The surface of the E3 SUMO-protein ligase pli1 covered by this antibody Fv consisted of a short helix, the strand and loop leading into it, and a neighboring loop rich in glycine and proline. All structures and binding effects described here were computed, and none was tested experimentally.

Target sequence: YSRPFAPVVHSRIRFRKSPFYDILEQFNAPFVVPACVGTRNTISFSFHVTPPALSKLLNDPKQYRVYLFSTPSETIGFGNCLMEFPTPQMELRINNQVAHANYRRLKGKPGTTNPADITDLVSKYAGPPGNNVVIYYMNSTKSYSVVVCFVKVY

Starting design: VH: EVQLVESGGGLVQPGGSLRLSCAASGFTFSDYYIHWVRQAPGKGLEWVAYIIPYSGYTRYADSVKGRFTISADTSKNTAYLQMNSLRAEDTAVYYCARWRYRAFDIWGQGTLVTVSS VL: DIQMTQSPSSLSASVGDRVTITCRASQSISSYVAWYQQKPGKAPKLLIYKASSLQSGVPSRFSGSRSGTDFTLTISSLQPEDFATYYCQQYDNLPYTFGQGTKVEIK

Predicted complex (target, then binder):
């Protein structure tokens, strides 16, 4: 009598490469934003900036940024994941401040949405507990996986 | 003025435990990560662990993971290193250092831990 | 893990000499390298951060530079108080790692 094999859990999301930035570090395990139809949902998680990343953010803020990425959860095992937010009807808050991002897909096509640059909302001090991410959303027909990454921009 | 002071070092047998303290003064403790760095006699420097004082978030070097625990008491401006299951190779001077973005700009004077039978 | 290999391990020099110490990273890293001075029985003291930035209160005879994976500490005119052991450190990624040290001695 054998135990069932556990499904593979992906701790990292491999996004399609961009000429405009390199992903250097992922700060959190993929966080699932469940499908939500006909109602509103609120979910939250936290992440911590590592000392090497914090040093770069404070000293070289033009080159080093913090981006929030999202992709359909069903796609994360395949690699070359495309950037896609759950719904244009969403609000992202970082440390209780609204992030300025474009959540729309151009003509509904996957991969036409930029990740959210949340750098200016991320705590750059060793002080208060981590960084809190809150997502308010409605009418998402799929589950999405969300990660916050440290990036170098060109 | 800006100062870190380690204490709690001493002689201990293999398998034993010690608790080190790092008392901070002259700066805002909550603005900095606190790290421990050690130096075996006549050897170089080795990073050990860090803590974010208010969140309690920690990271450890592989050589000490599972045996050492770093903690902080922000009301006392003090970080601690609990060292369990000590080994001879843990013999070193233990420094605490503050960090924000300029590497380790302030270090304590160090406290010696000797692990021998 | 990123290894930092320092050279030389020791050197002898006279007051007034120009001293150069090199540290090589085992892989490509950013300019997040620091240099420390340590005298016997004392804690390390930060000299240089971000490869070439001079820490406040450090004499201008100390300078740092980078060429690829090679990082260099230079003392332009060695003074009696500069006889010490010098360490490089990368803080580009965890675990932070240090070079093995360079002892600068009186000739």

Numbering runs sequentially along each chain. Binder residues are marked heavy or light, and all others belong to the target.

The first mutant combined P to V at heavy position 53 with Y to S at light position 32. Neither original residue had assignable contacts, because the starting design could not be placed reliably on the target. The predicted interaction stayed just as weak. The mutant also lacked a credible binding mode, and the starting design remained the current lead.

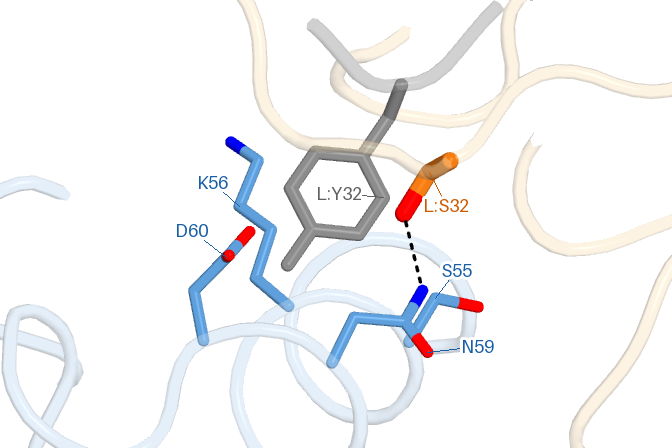
Y to S at light position 32 is shown near target S55, K56, N59 and D60, with the old side chain gray, the new one orange and target residues blue. These views use one predicted model apiece and draw its polar contacts as dashes; only those that persist from model to model count as bonds in the text.

The second mutant changed S to E at heavy position 30 and W to Q at heavy position 99, again with no known contacts to begin with. It was predicted to grip the target just as poorly as the current lead. Its placement was equally unresolved, and both mutations were dropped.

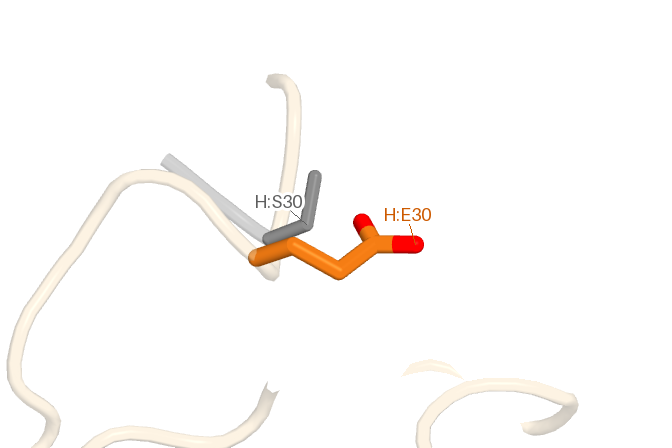
S to E at heavy position 30 is shown with the old binder superimposed on the new pose and no target residue nearby.

The third mutant altered CDR-H2 of the still unplaced lead, with I to T at heavy position 52 and Y to W at heavy position 57. Predicted affinity rose sharply, and this became the current lead. A defined complex emerged, with heavy T52 against P128 and heavy W57 lying over S46, F47 and H48. The smaller threonine may have let the target loop approach while the indole covered the strand, although the two effects were not separated.

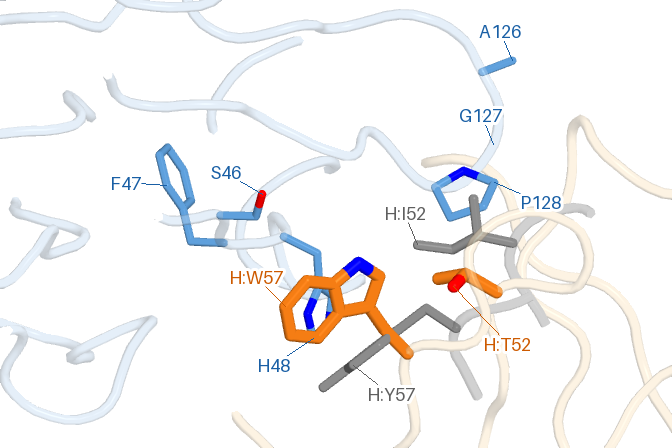
I to T at heavy position 52 and Y to W at heavy position 57 are shown with target S46 to H48 and A126 to P128.

Next came Y to Q at heavy position 33 and K to F at light position 50. The tyrosine had hydrogen-bonded to the V49 backbone and touched T50, P51, L54, G127 and P128, while the lysine had rested on N59 and formed a salt bridge with D60. The pair was predicted to make a far looser binder and was discarded. No reliable placement survived. Glutamine probably could not replace the ring's broad surface, and phenylalanine had no charge to offer D60, but either loss could have dominated.

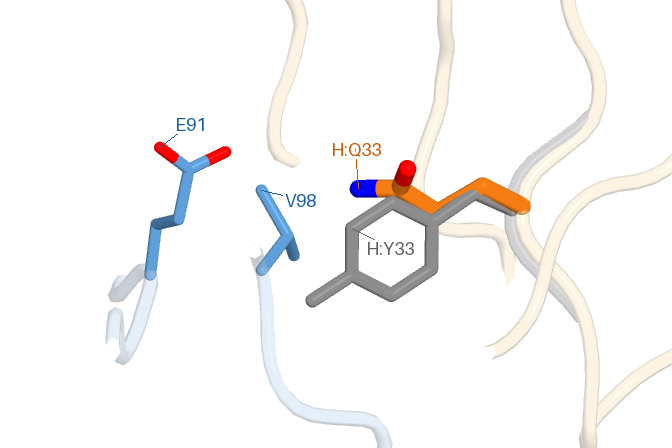
Y to Q at heavy position 33 is shown near target E91 and V98, with the old binder superimposed on the new pose.

The fifth mutant carried W to Y at heavy position 57 and R to D at heavy position 102. The tryptophan had covered S46 to H48, whereas the arginine had only grazed S55. The computed verdict was better, making this the current lead. Heavy Y57 kept contact with F47 and H48 and added hydrogen bonds to the S46 and F47 backbone, while heavy D102 brushed S55 and N59. Heavy Y101 reached L54 and light Y96 reached P51, although heavy W99 left P51, heavy R100 left A126 and the light K50 salt bridge opened. Closer seating on the helix may have helped. Tryptophan was evidently dispensable, which pointed toward heavy T52 as the source of the earlier gain.

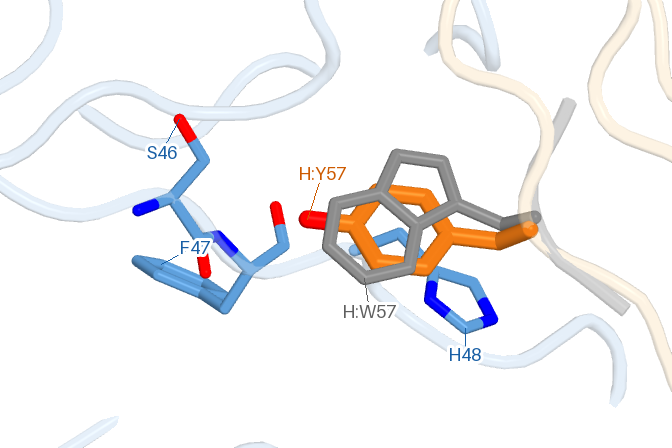
W to Y at heavy position 57 is shown beside target S46, F47 and H48.

The sixth mutant changed R to L at heavy position 100, which had no lasting contact, and D to R at heavy position 102, at the fringe of S55 and N59. Modeled binding deteriorated slightly, so the lead stood. Heavy L100 met Y125 and the light K50 salt bridge returned, but heavy R102 found no partner. Contacts from heavy Y57 to F47, heavy Y101 to L54 and light Y96 to P51 disappeared, perhaps outweighing those gains.

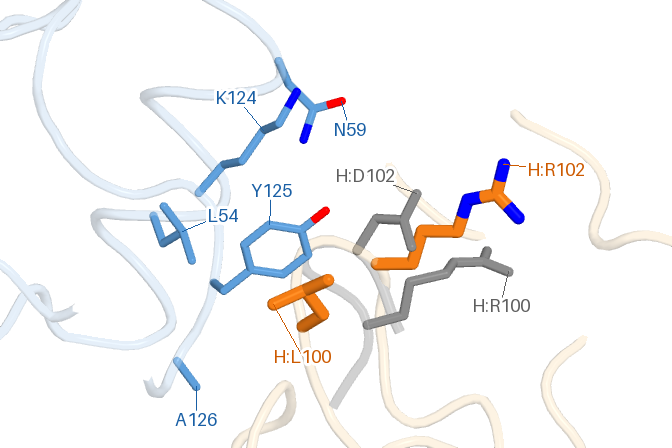
R to L at heavy position 100 and D to R at heavy position 102 are shown with target L54, N59 and K124 to A126.

Three mutations followed together: S to F at heavy position 30, Y to M at heavy position 50 and Y to N at light position 91. Heavy S30 had skimmed A126 to P128, heavy Y50 had hydrogen-bonded to H48 and touched P51, and light Y91 had leaned on S55. The predicted interaction lost much of its strength, and the lead was kept. The mutant could not be placed with confidence. Removing two contacting rings or crowding the target loop with phenylalanine could each have been responsible.

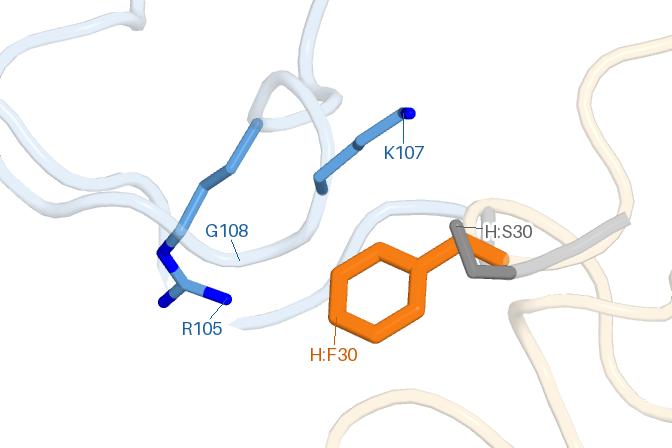
S to F at heavy position 30 is shown near target R105, K107 and G108, with the old binder superimposed on the new pose.

The eighth mutant had Y to F at heavy position 57, K to N at light position 50 and Y to F at light position 96. The old residues had engaged, respectively, S46 to H48, N59, and the P51 and P52 pair. The modeled grip was slightly less firm, and nothing was carried forward. Both phenylalanines preserved the ring packing, but heavy F57 lacked the backbone hydrogen bonds and light N50 scarcely reached N59. Light Y32 also lost its hydrogen bond to D60, and heavy Y33 withdrew from T50 and A126. These scattered losses may have exceeded the gains CDR-H2 made at H48, P128 and P129.

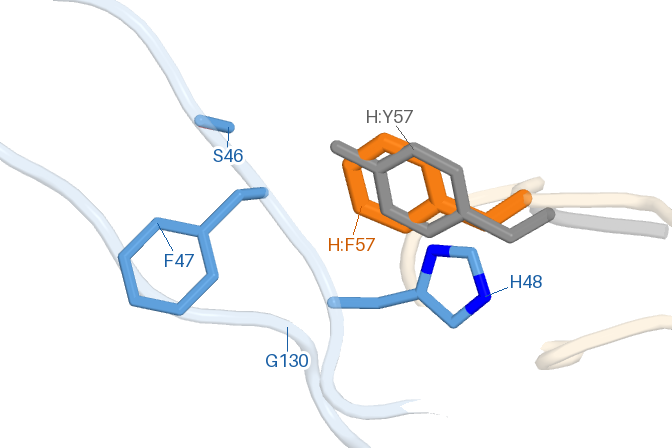
Y to F at heavy position 57 is shown with target S46, F47, H48 and G130.

The ninth mutant changed the heavy chain from I to M at position 34, R to S at position 100 and D to N at position 102. Only the aspartate had touched the target, and lightly. Predicted affinity stayed about the same, leaving the lead in place. Heavy N102 hydrogen-bonded to N59, a gain possibly offset by heavy Y33 leaving T50 and light Y96 leaving P51.

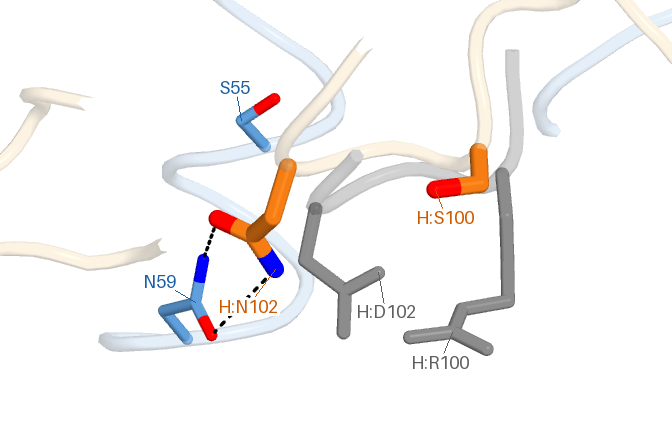
D to N at heavy position 102 and R to S at heavy position 100 are shown with target S55 and N59.

The tenth mutant combined R to N at heavy position 100, D to N at heavy position 102 and N to D at light position 93. The arginine had lacked a stable partner, heavy D102 had brushed S55 and N59, and light N93 had grazed P52. This was predicted to be a tighter binder and became the current lead. Heavy N102 again hydrogen-bonded to N59, an amide pairing with an amide, and light Y32 gained contact with S55. Heavy N100 and light D93 added no contacts. Since the same hydrogen bond had brought no net gain in the ninth mutant, the contacts explained the improvement only partly.

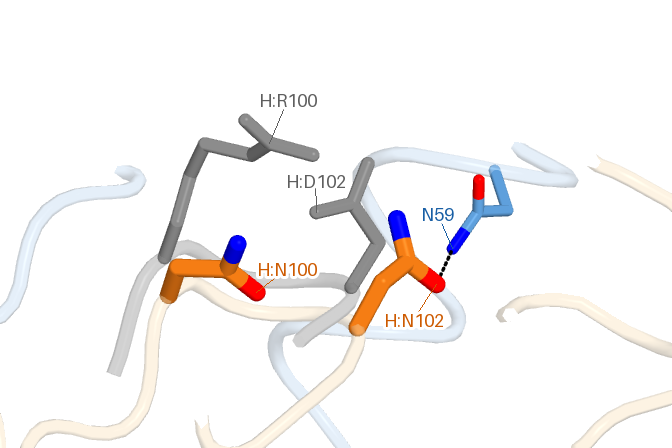
D to N at heavy position 102 and R to N at heavy position 100 are shown with target N59.

A single mutation followed, S to N at light position 30, where serine had made no persistent contact. The prediction showed essentially no difference, and serine was retained. The longer asparagine just reached D60. Heavy Y50 and heavy Y57 added packing at H48 and S46, while light Y32 left S55, apparently an even exchange.

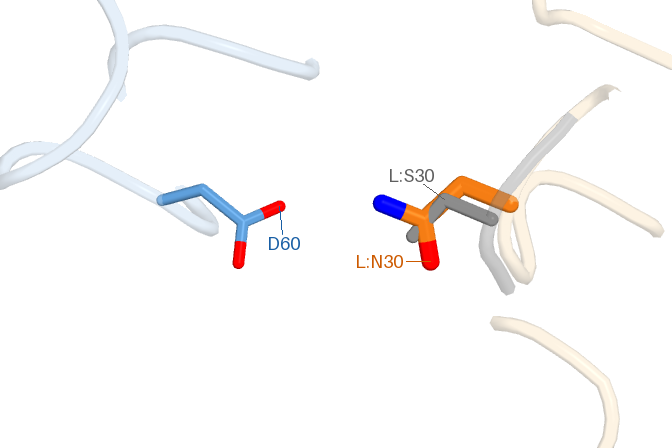
S to N at light position 30 is shown beside target D60.

The twelfth mutant changed three residues that had not engaged the target: N to S at heavy position 100, S to D at light position 28 and S to N at light position 31. Modeled binding remained comparable, and the lead was unchanged. The replacements probably mattered little because they too found no partners, although heavy T52 picked up A126 and heavy Y101 picked up Y125.

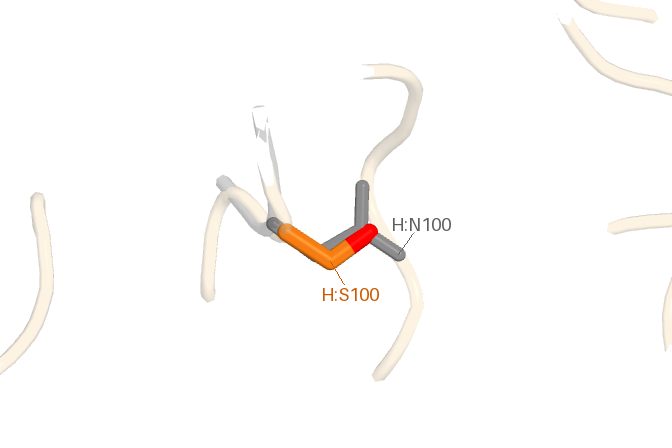
N to S at heavy position 100 is shown with no target residue close enough to draw.

The thirteenth mutant paired Y to F at heavy position 57, which had lain on F47 and H48, with Y to L at light position 96, which had covered P51 and P52. The predicted interaction roughly kept its strength, and neither mutation was adopted. Heavy F57 spanned S46 to H48, suggesting that the ring mattered more than the hydroxyl. Light L96 only grazed P52 and heavy Y54 left P128, but new contacts, including a backbone hydrogen bond between heavy S30 and G127, may have compensated.

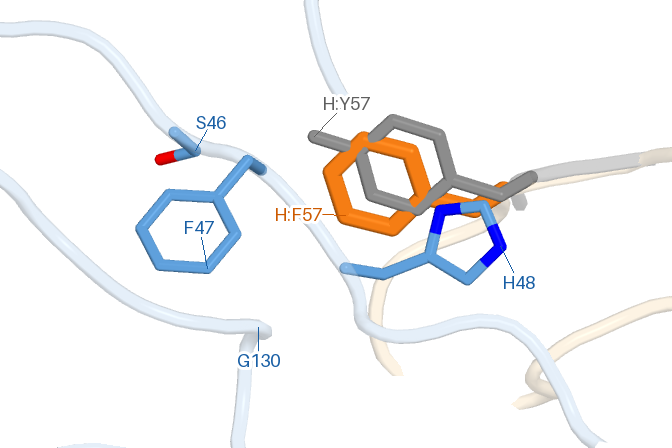
Y to F at heavy position 57 is shown against target S46, F47, H48 and G130.

The fourteenth mutant joined N to S at heavy position 100, still without a partner, to Y to F at light position 96, over P51 and P52. It was predicted to hold the target slightly less firmly and was set aside. Light F96 kept both proline contacts, heavy S100 made none, and heavy W99 gained P51, so the contacts did not explain the decline. Both mutants with light F96 had slipped, but the missing hydroxyl was an insufficient explanation because leucine had been tolerated.

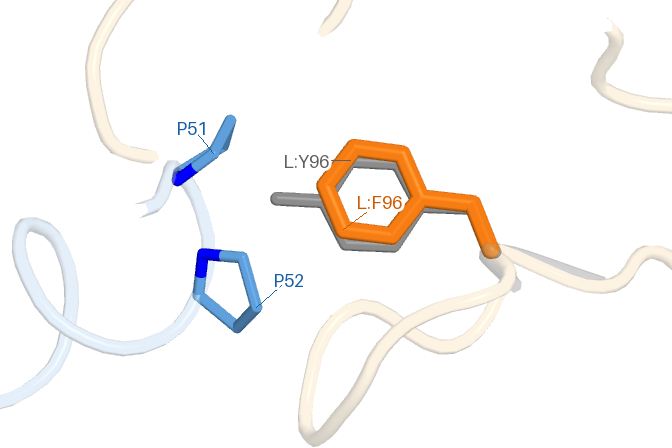
Y to F at light position 96 is shown with target P51 and P52.

The tenth mutant was the best overall, predicted to bind far better than the start, with moderate confidence in its interface. Its net mutations were I to T at heavy position 52, R to N at heavy positions 100 and 102, and N to D at light position 93.

Final design: VH: EVQLVESGGGLVQPGGSLRLSCAASGFTFSDYYIHWVRQAPGKGLEWVAYITPYSGYTRYADSVKGRFTISADTSKNTAYLQMNSLRAEDTAVYYCARWNYNAFDIWGQGTLVTVSS VL: DIQMTQSPSSLSASVGDRVTITCRASQSISSYVAWYQQKPGKAPKLLIYKASSLQSGVPSRFSGSRSGTDFTLTISSLQPEDFATYYCQQYDDLPYTFGQGTKVEIK

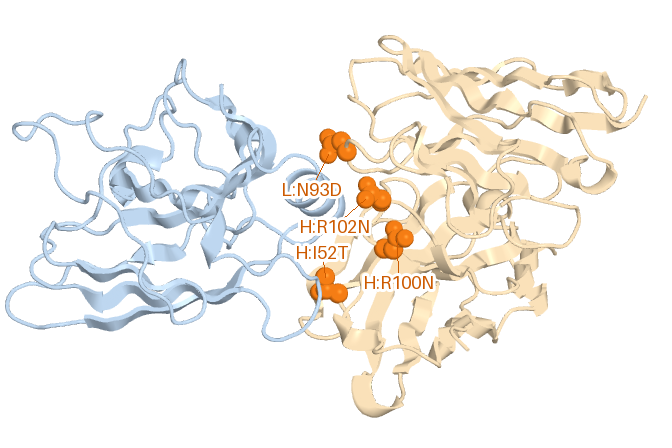
The whole complex is shown with the target pale blue, the binder pale orange and side chains that differ from the start as orange spheres.

For this target, the predictions favored aromatic rings over the prolines, leucines and exposed strand, supported by hydrogen bonds. Heavy Y33 bound the V49 backbone and covered P51 and L54, heavy Y50 engaged H48 and P51, and heavy Y101 lay against L54 and L58. Heavy Y54 covered P128 and P129, light Y91 met S55, and light L94 and light Y96 shared P52. Heavy position 57 accepted several aromatics over F47 and H48, while heavy position 52 appeared to suit the small, polar threonine.

The favored polar partners were heavy R59 for E25, light D92 for K56, light Y32 for D60, and heavy N102 and light K50 for N59. Polar swaps at light positions 28, 30 and 31 offered little. The predictions argued most strongly against the combinations that replaced tyrosine at heavy position 33, heavy position 50 or light position 91 with nonaromatic side chains while putting phenylalanine at a polar site, light position 50 or heavy position 30.